Scientist: The target is a DUF5615 domain-containing protein from Alphaproteobacteria.

Target sequence: MKKRKLLLDNCVAKDVVARLRADGHDVVTVAERGDDPGDPAILAAAASEGRAIITIDHDFGTLVFRDGSKHLGVLRLRQSSAAALAERASQLVNLHGDDLEASAFVTDDGDRVRVTKR

Starting binder: HQTLRELVEEAIEAVFEIDDAKAIETIEKMGGAGADEKVKNQLVSYVKNGDTYNLLRLLYSLL

The two are predicted to dock like this:
Amino acid sequence: MKKRKLLLDNCVAKDVVARLRADGHDVVTVAERGDDPGDPAILAAAASEGRAIITIDHDFGTLVFRDGSKHLGVLRLRQSSAAALAERASQLVNLHGDDLEASAFVTDDGDRVRVTKR
Amino acid sequence: HQTLRELVEEAIEAVFEIDDAKAIETIEKMGGAGADEKVKNQLVSYVKNGDTYNLLRLLYSLL
Repeated sequence: MKKRKLLLDNCVAKDVVARLRADGHDVVTVAERGDDPGDPAILAAAASEGRAIITIDHDFGTLVFRDGSKHLGVLRLRQSSAAALAERASQLVNLHGDDLEASAFVTDDGDRVRVTKR
Repeated sequence: HQTLRELVEEAIEAVFEIDDAKAIETIEKMGGAGADEKVKNQLVSYVKNGDTYNLLRLLYSLL
């Protein structure tokens, strides 16, 4: 299992953080860094640190698609129970980690996954 | 009746729901809300061709 560098925004359940760390990934959270600096700053920090972003919020779509902001990968999960979300995040990081490192926008609807490449 | 902005937001939601049929249905309504016919046709083409990156770029540009 390849270890990934990940940044999780505040909307992602603590169970997801715990699961991805237990999997051996290098996980940091927005909450650990103090006040929420806003989505543009989060995206910029992730890109500069070589981290894919994990989120449940489609607001990153504005930055990526309208503004054309450079990013490393984004994994957008469908909100569900904390346990289901943790399992799903673990599965998708393992299956699509290379896509995320290639700066893809990976969208999960809870059943299907769409990989959107530039 | 829905505004063009409301239809664009609904189409973006359909893309993130991975529901191409709903996306096309919503895009087709944009003509009645004043969308350029060439832009509407390009959006439908992007859905049908699986060009999700350019689809989202164009949709977000209309907001």

All structures and shifts in binding here are predictions, not measurements.

The first trial changes the binder with I18N/L56Q/R57Y. What happens?

Colleague: Loop residue I18 lies against target D109, R112, V113 and R114. In helix 4, L56 and R57 touch target F65, and R57 hydrogen-bonds to its backbone. The variant ranks far worse, with no reliable placement on the target. Making hydrophobic contacts polar may contribute.

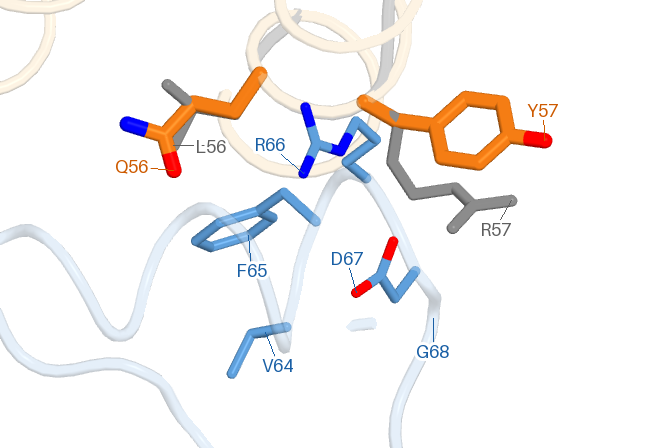
R57Y and L56Q are overlaid on the parent's pose near target F65 and R66, with old side chains gray, new ones orange and target residues blue. Throughout, dashed lines are the polar contacts of just the one model drawn; the text counts only contacts that most of the models share.

Scientist: So the starting binder remains the parent, the design we build on. What about I18D/Y60T?

Colleague: Besides I18, this replaces Y60 in helix 4, which covers target G61, T62, F65 and R66. The modelled interface deteriorates sharply, leaving no dependable pose. Aspartate might repel target D109, and threonine offers much less surface than a ring.

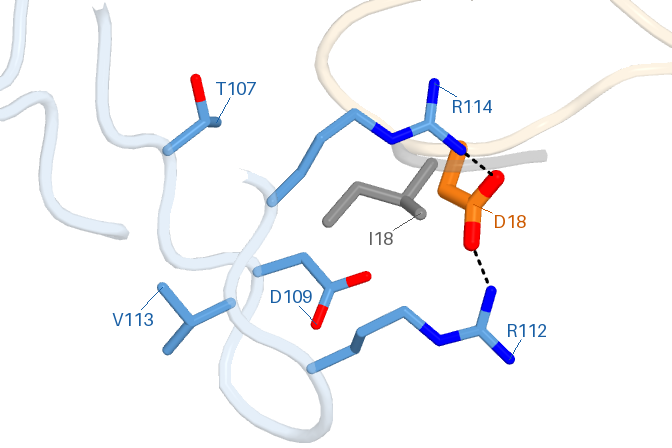
I18D is shown beside target D109, R112 and R114.

Scientist: And Y53L/Y60S, replacing both tyrosines in that helix?

Colleague: Y53 meets target F65, T116, K117 and R118, hydrogen-bonding to the last. The modelled interaction gets much weaker, and the binder's position is uncertain. The rings probably supply important packing, though their contributions can't be separated.

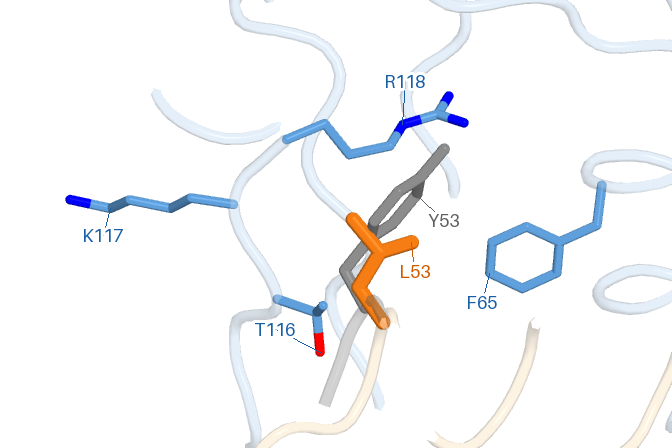
Y53L appears with target F65 and T116 through R118.

Scientist: How does V15Y/D20Q/R57K fare?

Colleague: V15 in helix 1 makes a backbone hydrogen bond with target R114, D20 in helix 2 forms a salt bridge to that arginine, and R57 touches target F65. This ranks far worse and yields no trustworthy arrangement. Neutralizing D20 is one plausible cause.

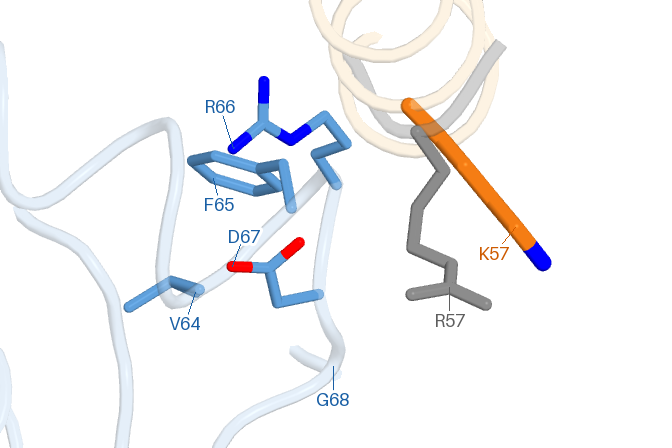
R57K is drawn near target F65 and R66.

Scientist: What does I18Q/T52A do?

Colleague: I18 rests on the target's D109 loop and adjoining strand, and T52 in helix 4 on target R114 and T116. The modelled interface deteriorates. Q18 hydrogen-bonds to the backbone of target V113 but leaves D109, while A52 loses target T116. The binder's D20 salt bridge and R57 hydrogen bond also go, apparently outweighing a new bridge from binder E13 to target R76.

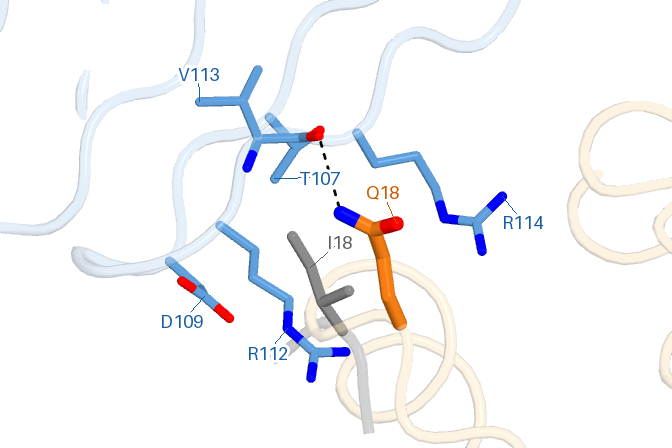
I18Q is shown with target D109 and R112 through R114.

Scientist: Next is Y53E/L56T, where both old residues touch target F65.

Colleague: That ranks far below the parent, without a credible bound pose. A charged side chain and a small polar one probably cover the target's phenylalanine poorly.

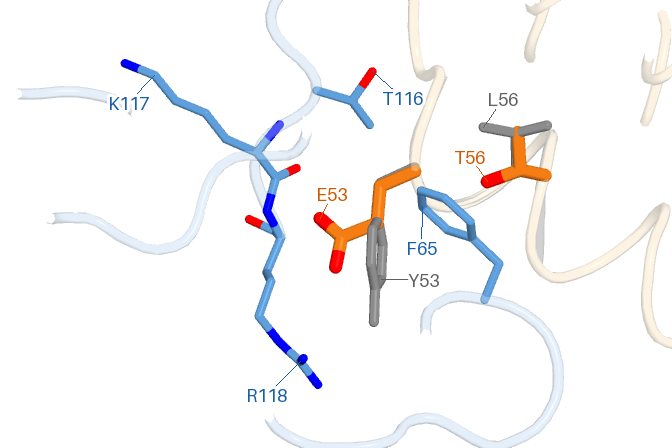
Y53E and L56T are superimposed on the parent's pose beside target F65 and R118.

Scientist: What about F16D/Y60F?

Colleague: F16 in helix 1 nestles against target H58, R76, F105 and T107, while Y60 lies along the target helix carrying F65. The modelled interaction gets weaker. F60 keeps the tyrosine's partners, and D16 makes a hydrogen bond to target H58 and a salt bridge to R76. Those polar links seem a poor trade for aromatic packing, though neither change is isolated.

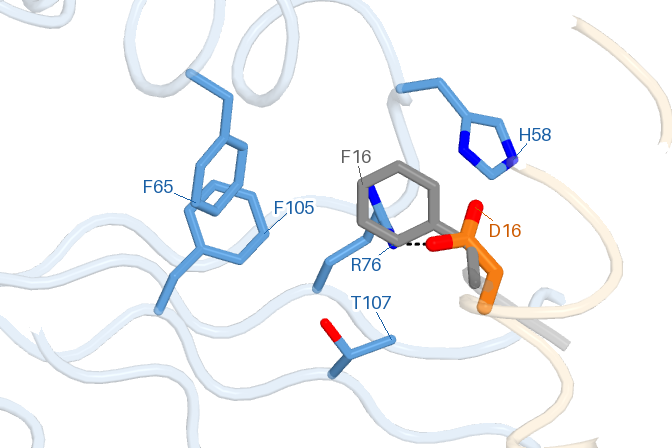
F16D appears among target H58, R76, F105 and T107.

Scientist: And E17Q/D20E?

Colleague: E17 in helix 1 only grazes target R78 and D109, and D20 pairs with target R114. The ranking is much worse, and no pose is reliable. Losing a negative charge near arginines, or lengthening the bridging side chain, could be responsible.

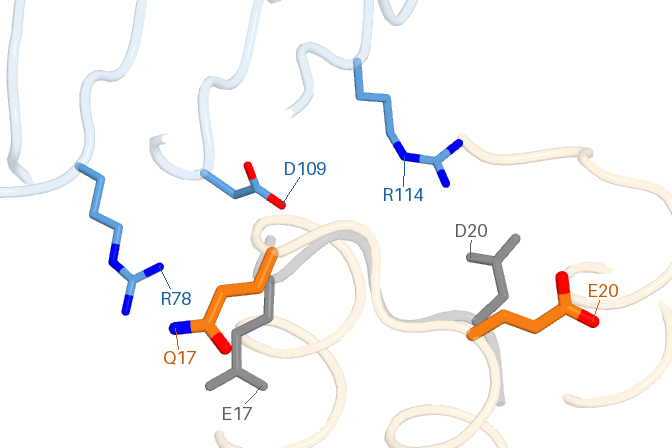
E17Q and D20E are drawn with target R78, D109 and R114.

Scientist: F16Y/E17Q alters that same glutamate and the ring beside target F105. How does it compare?

Colleague: It ranks worse. Y16 retains target R76, F105 and T107 but loses H58. Binder Y60 gains a hydrogen bond to target D59, while binder Y53 and R57 lose theirs. The added hydroxyl may shift the fit, or the missing charge may matter.

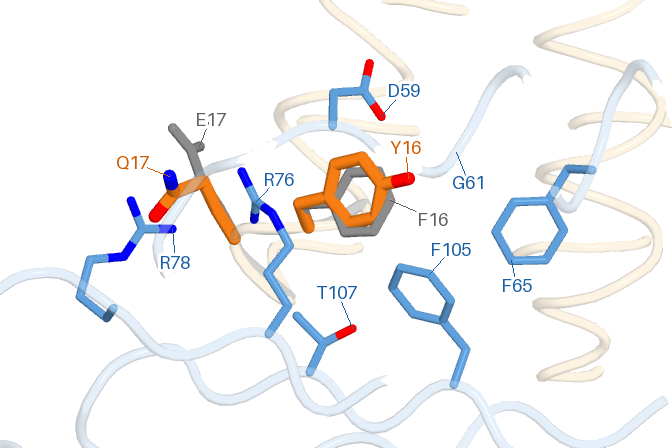
F16Y and E17Q are shown near target R76, R78 and F105.

Scientist: What happens with A14F/I18L?

Colleague: A14 in helix 1 has no lasting target contact, while I18 sits against target D109 and R112 through R114. The modelled interface improves, making this the parent. L18 keeps those partners, adds target T107 and makes a backbone hydrogen bond with R112, although binder V15 loses its bond. Leucine's different branching may suit the site, but F14 could contribute indirectly.

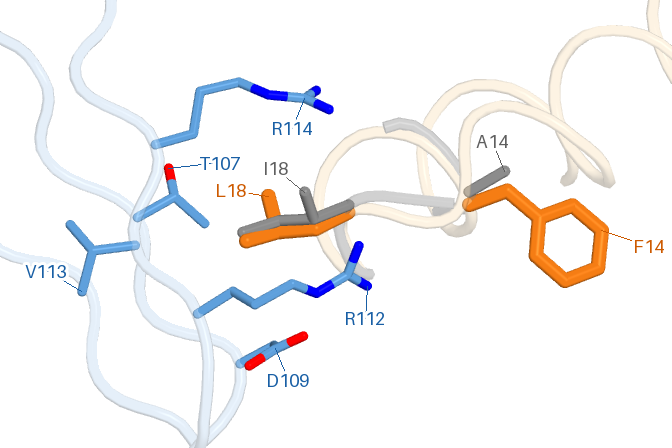
I18L and A14F appear with target T107, D109 and R112.

Scientist: From that parent, how about L18F/R57E?

Colleague: L18 occupies the site just described, and R57 leans on target F65. The variant ranks worse. F18 preserves leucine's contacts and binder V15 regains its bond, but E57 merely brushes target F65 and R118. Lost packing at 57 is a likely cost, though the bulkier F18 may share responsibility.

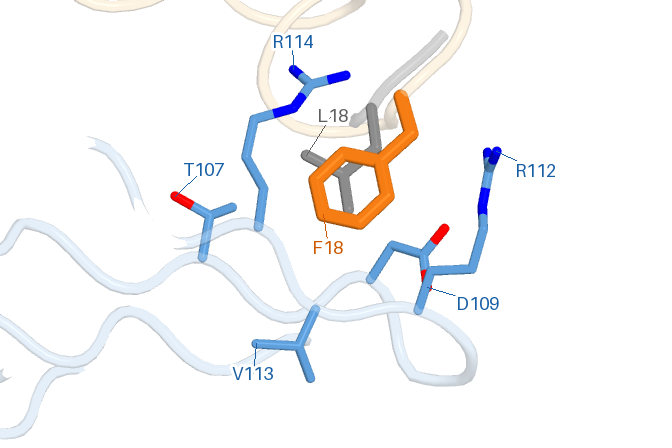
L18F is drawn beside target T107, D109 and R112.

Scientist: And V15R/D20W?

Colleague: V15 now only skims target R114, while D20 still bridges to it. The modelled interaction weakens greatly, with no convincing placement. Removing an acid and adding a positive charge near that arginine probably makes the electrostatics unfavorable.

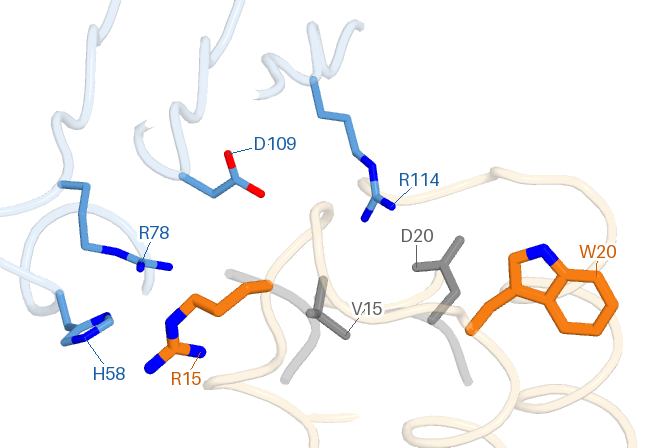
V15R and D20W are overlaid on the parent's pose with target R78, D109 and R114.

Scientist: What comes of Y53D/R57I/Y60P?

Colleague: All three old residues touch target F65 from helix 4. The modelled interface deteriorates severely, and its geometry is unresolved. Both tyrosine rings disappear, and proline may also distort the helix.

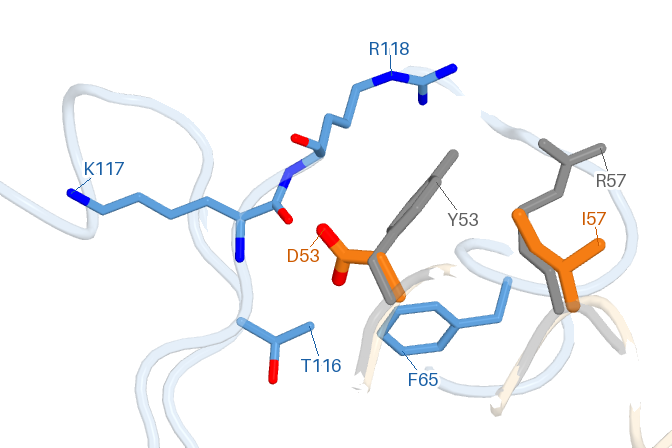
Y53D and R57I are superimposed on the parent's pose near target F65 and R118.

Scientist: How does T52S/L62F do?

Colleague: T52 contacts target R114 and T116, while L62, later in helix 4, has no regular target partner. This ranks better and becomes the parent. S52 touches and hydrogen-bonds to target T116, and binder V15 recovers its backbone bond with target R114. Serine may position its hydroxyl more easily. F62 makes no stable contact, but an indirect benefit remains possible.

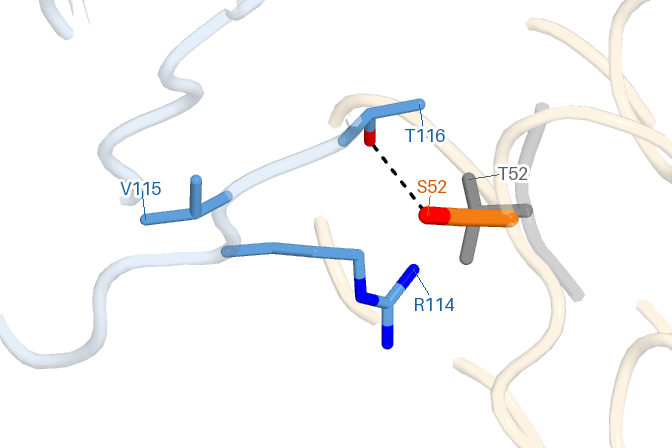
T52S is shown alongside target R114, V115 and T116.

Scientist: What about E17Q/N49S?

Colleague: E17 lightly touches target R78, D109 and R112, and N49 in helix 3 has no persistent contact. The modelled interaction gets weaker. Q17 grazes only target D109, and S49 gains nothing. Every trial with E17Q has fallen behind, suggesting the charge helps, although another change always accompanies it.

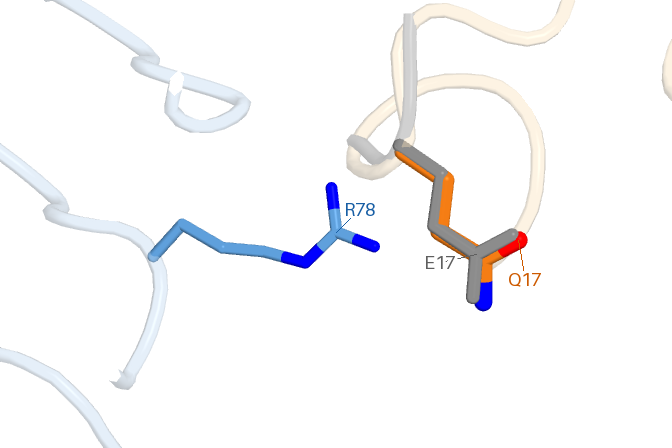
E17Q appears next to target R78.

Scientist: And E13H/S52Q?

Colleague: E13 in helix 1 has no consistent partner in this parent, while S52 bonds to target T116. The result ranks worse. H13 remains unengaged. Q52 touches target R114 and T116, hydrogen-bonding to R114, and binder E17 bridges to target R78. However, binder V15 loses its bond, F16 leaves target R76, and Y53 leaves target T116. The longer glutamine may disturb the surrounding fit.

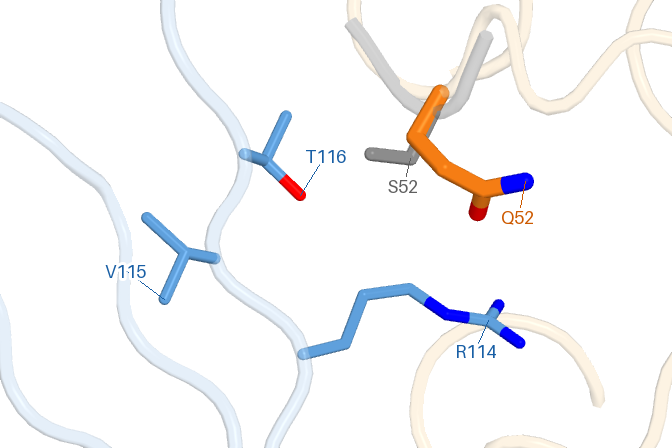
S52Q is drawn with target R114 through T116.

Scientist: What does L18W/L56Y do?

Colleague: L18 sits among target T107, D109 and R112 through R114, and L56 touches target F65. The modelled interface deteriorates markedly. W18 loses target T107, D109 and the backbone bond with R112. Y56 adds target T116, binder E13 bridges to target R76, and binder V15 meets target R114, but these don't compensate. Tryptophan may be too large for the loop's site.

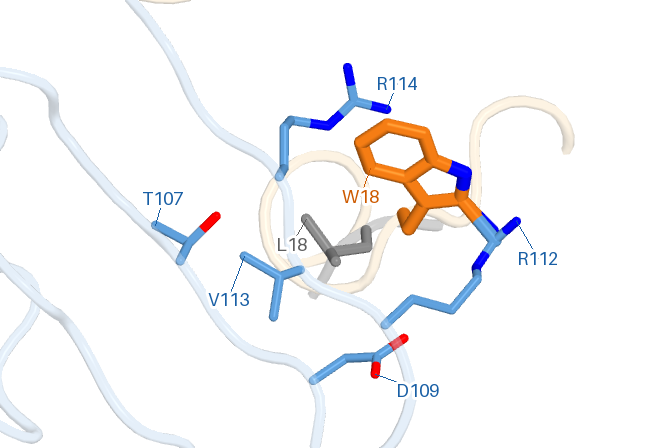
L18W is shown near target T107, D109 and R112.

Scientist: How about E13S/E17V/L56P?

Colleague: E13 lacks a stable partner, E17 skims target R78, D109 and R112, and L56 rests on target F65. This ranks far worse, with no dependable pose. Proline within helix 4 could disrupt the binding face, and removing acids may reduce attraction to the target's arginines.

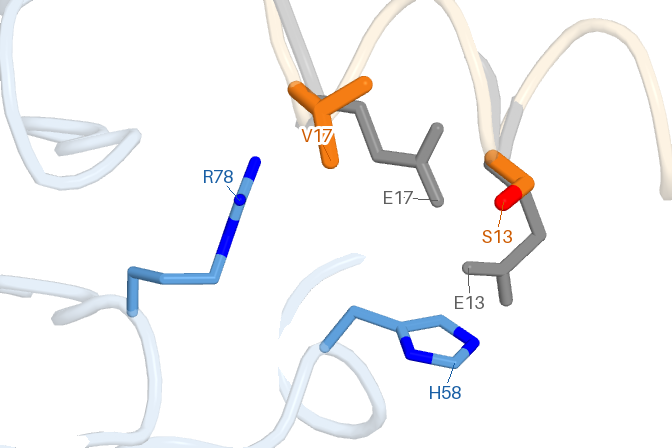
E17V and E13S are overlaid on the parent's pose beside target H58 and R78.

Scientist: And H1N/F16W/V44I?

Colleague: In this parent, F16 touches target F65, R76 and F105. Neither H1 at the terminus nor V44 in helix 3 steadily engages the target. The modelled interaction gets stronger, so these changes are kept. W16 lies against target G61, F65 and F105 and makes a backbone hydrogen bond with R76. Its larger ring may fill the site better, though N1 and I44, still unengaged, could help indirectly. The gain comes despite binder V15 and R57 losing hydrogen bonds, L18 leaving target V113, and binder R5 approaching the like-charged target R66.

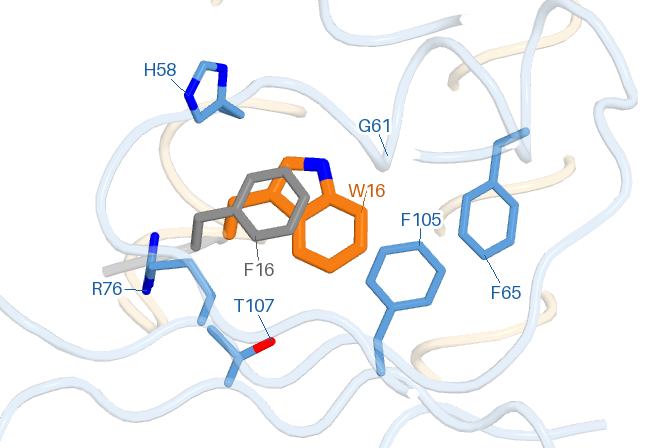
F16W appears among target G61, F65, R76 and F105.

Scientist: Which design is best overall?

Colleague: That one, carrying H1N/A14F/F16W/I18L/V44I/T52S/L62F. It ranks far better than the start, and its interface is predicted with confidence.

Final binder: NQTLRELVEEAIEFVWELDDAKAIETIEKMGGAGADEKVKNQLISYVKNGDSYNLLRLLYSFL

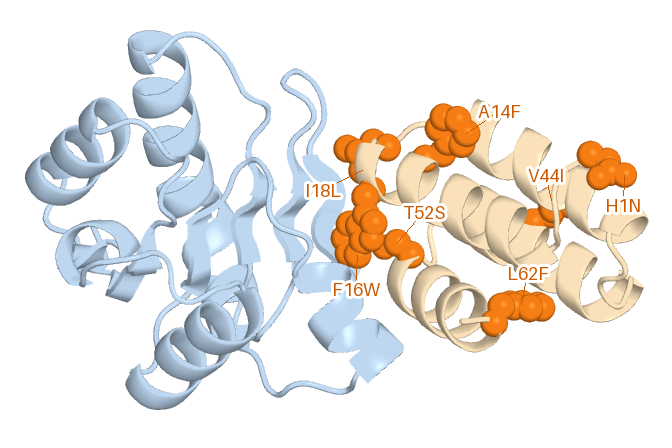
The final complex shows the target in pale blue and the binder in pale orange, with side chains that differ from the start as orange spheres.

Scientist: What does this target want from a binder?

Colleague: The predictions favor hydrophobic packing bordered by acids, bearing in mind that no change is tested alone. On the binder, that means a large aromatic at 16, with tryptophan against target F65 and F105, and leucine at 18 beside target T107 and R112. Acids suit 17 and 20: in the final model, E17 forms salt bridges with target R76 and R78, and D20 with target R114.

Along binder helix 4, they favor a small hydroxyl-bearing residue at 52 for target T116, with Y53, L56, R57 and Y60 surrounding target F65. They disfavor designs with polar residues or tryptophan at 18, neutral residues at 17 or 20, nonaromatic replacements for the tyrosines, or proline in that helix. New polar bonds appear to be poor compensation when established packing is lost.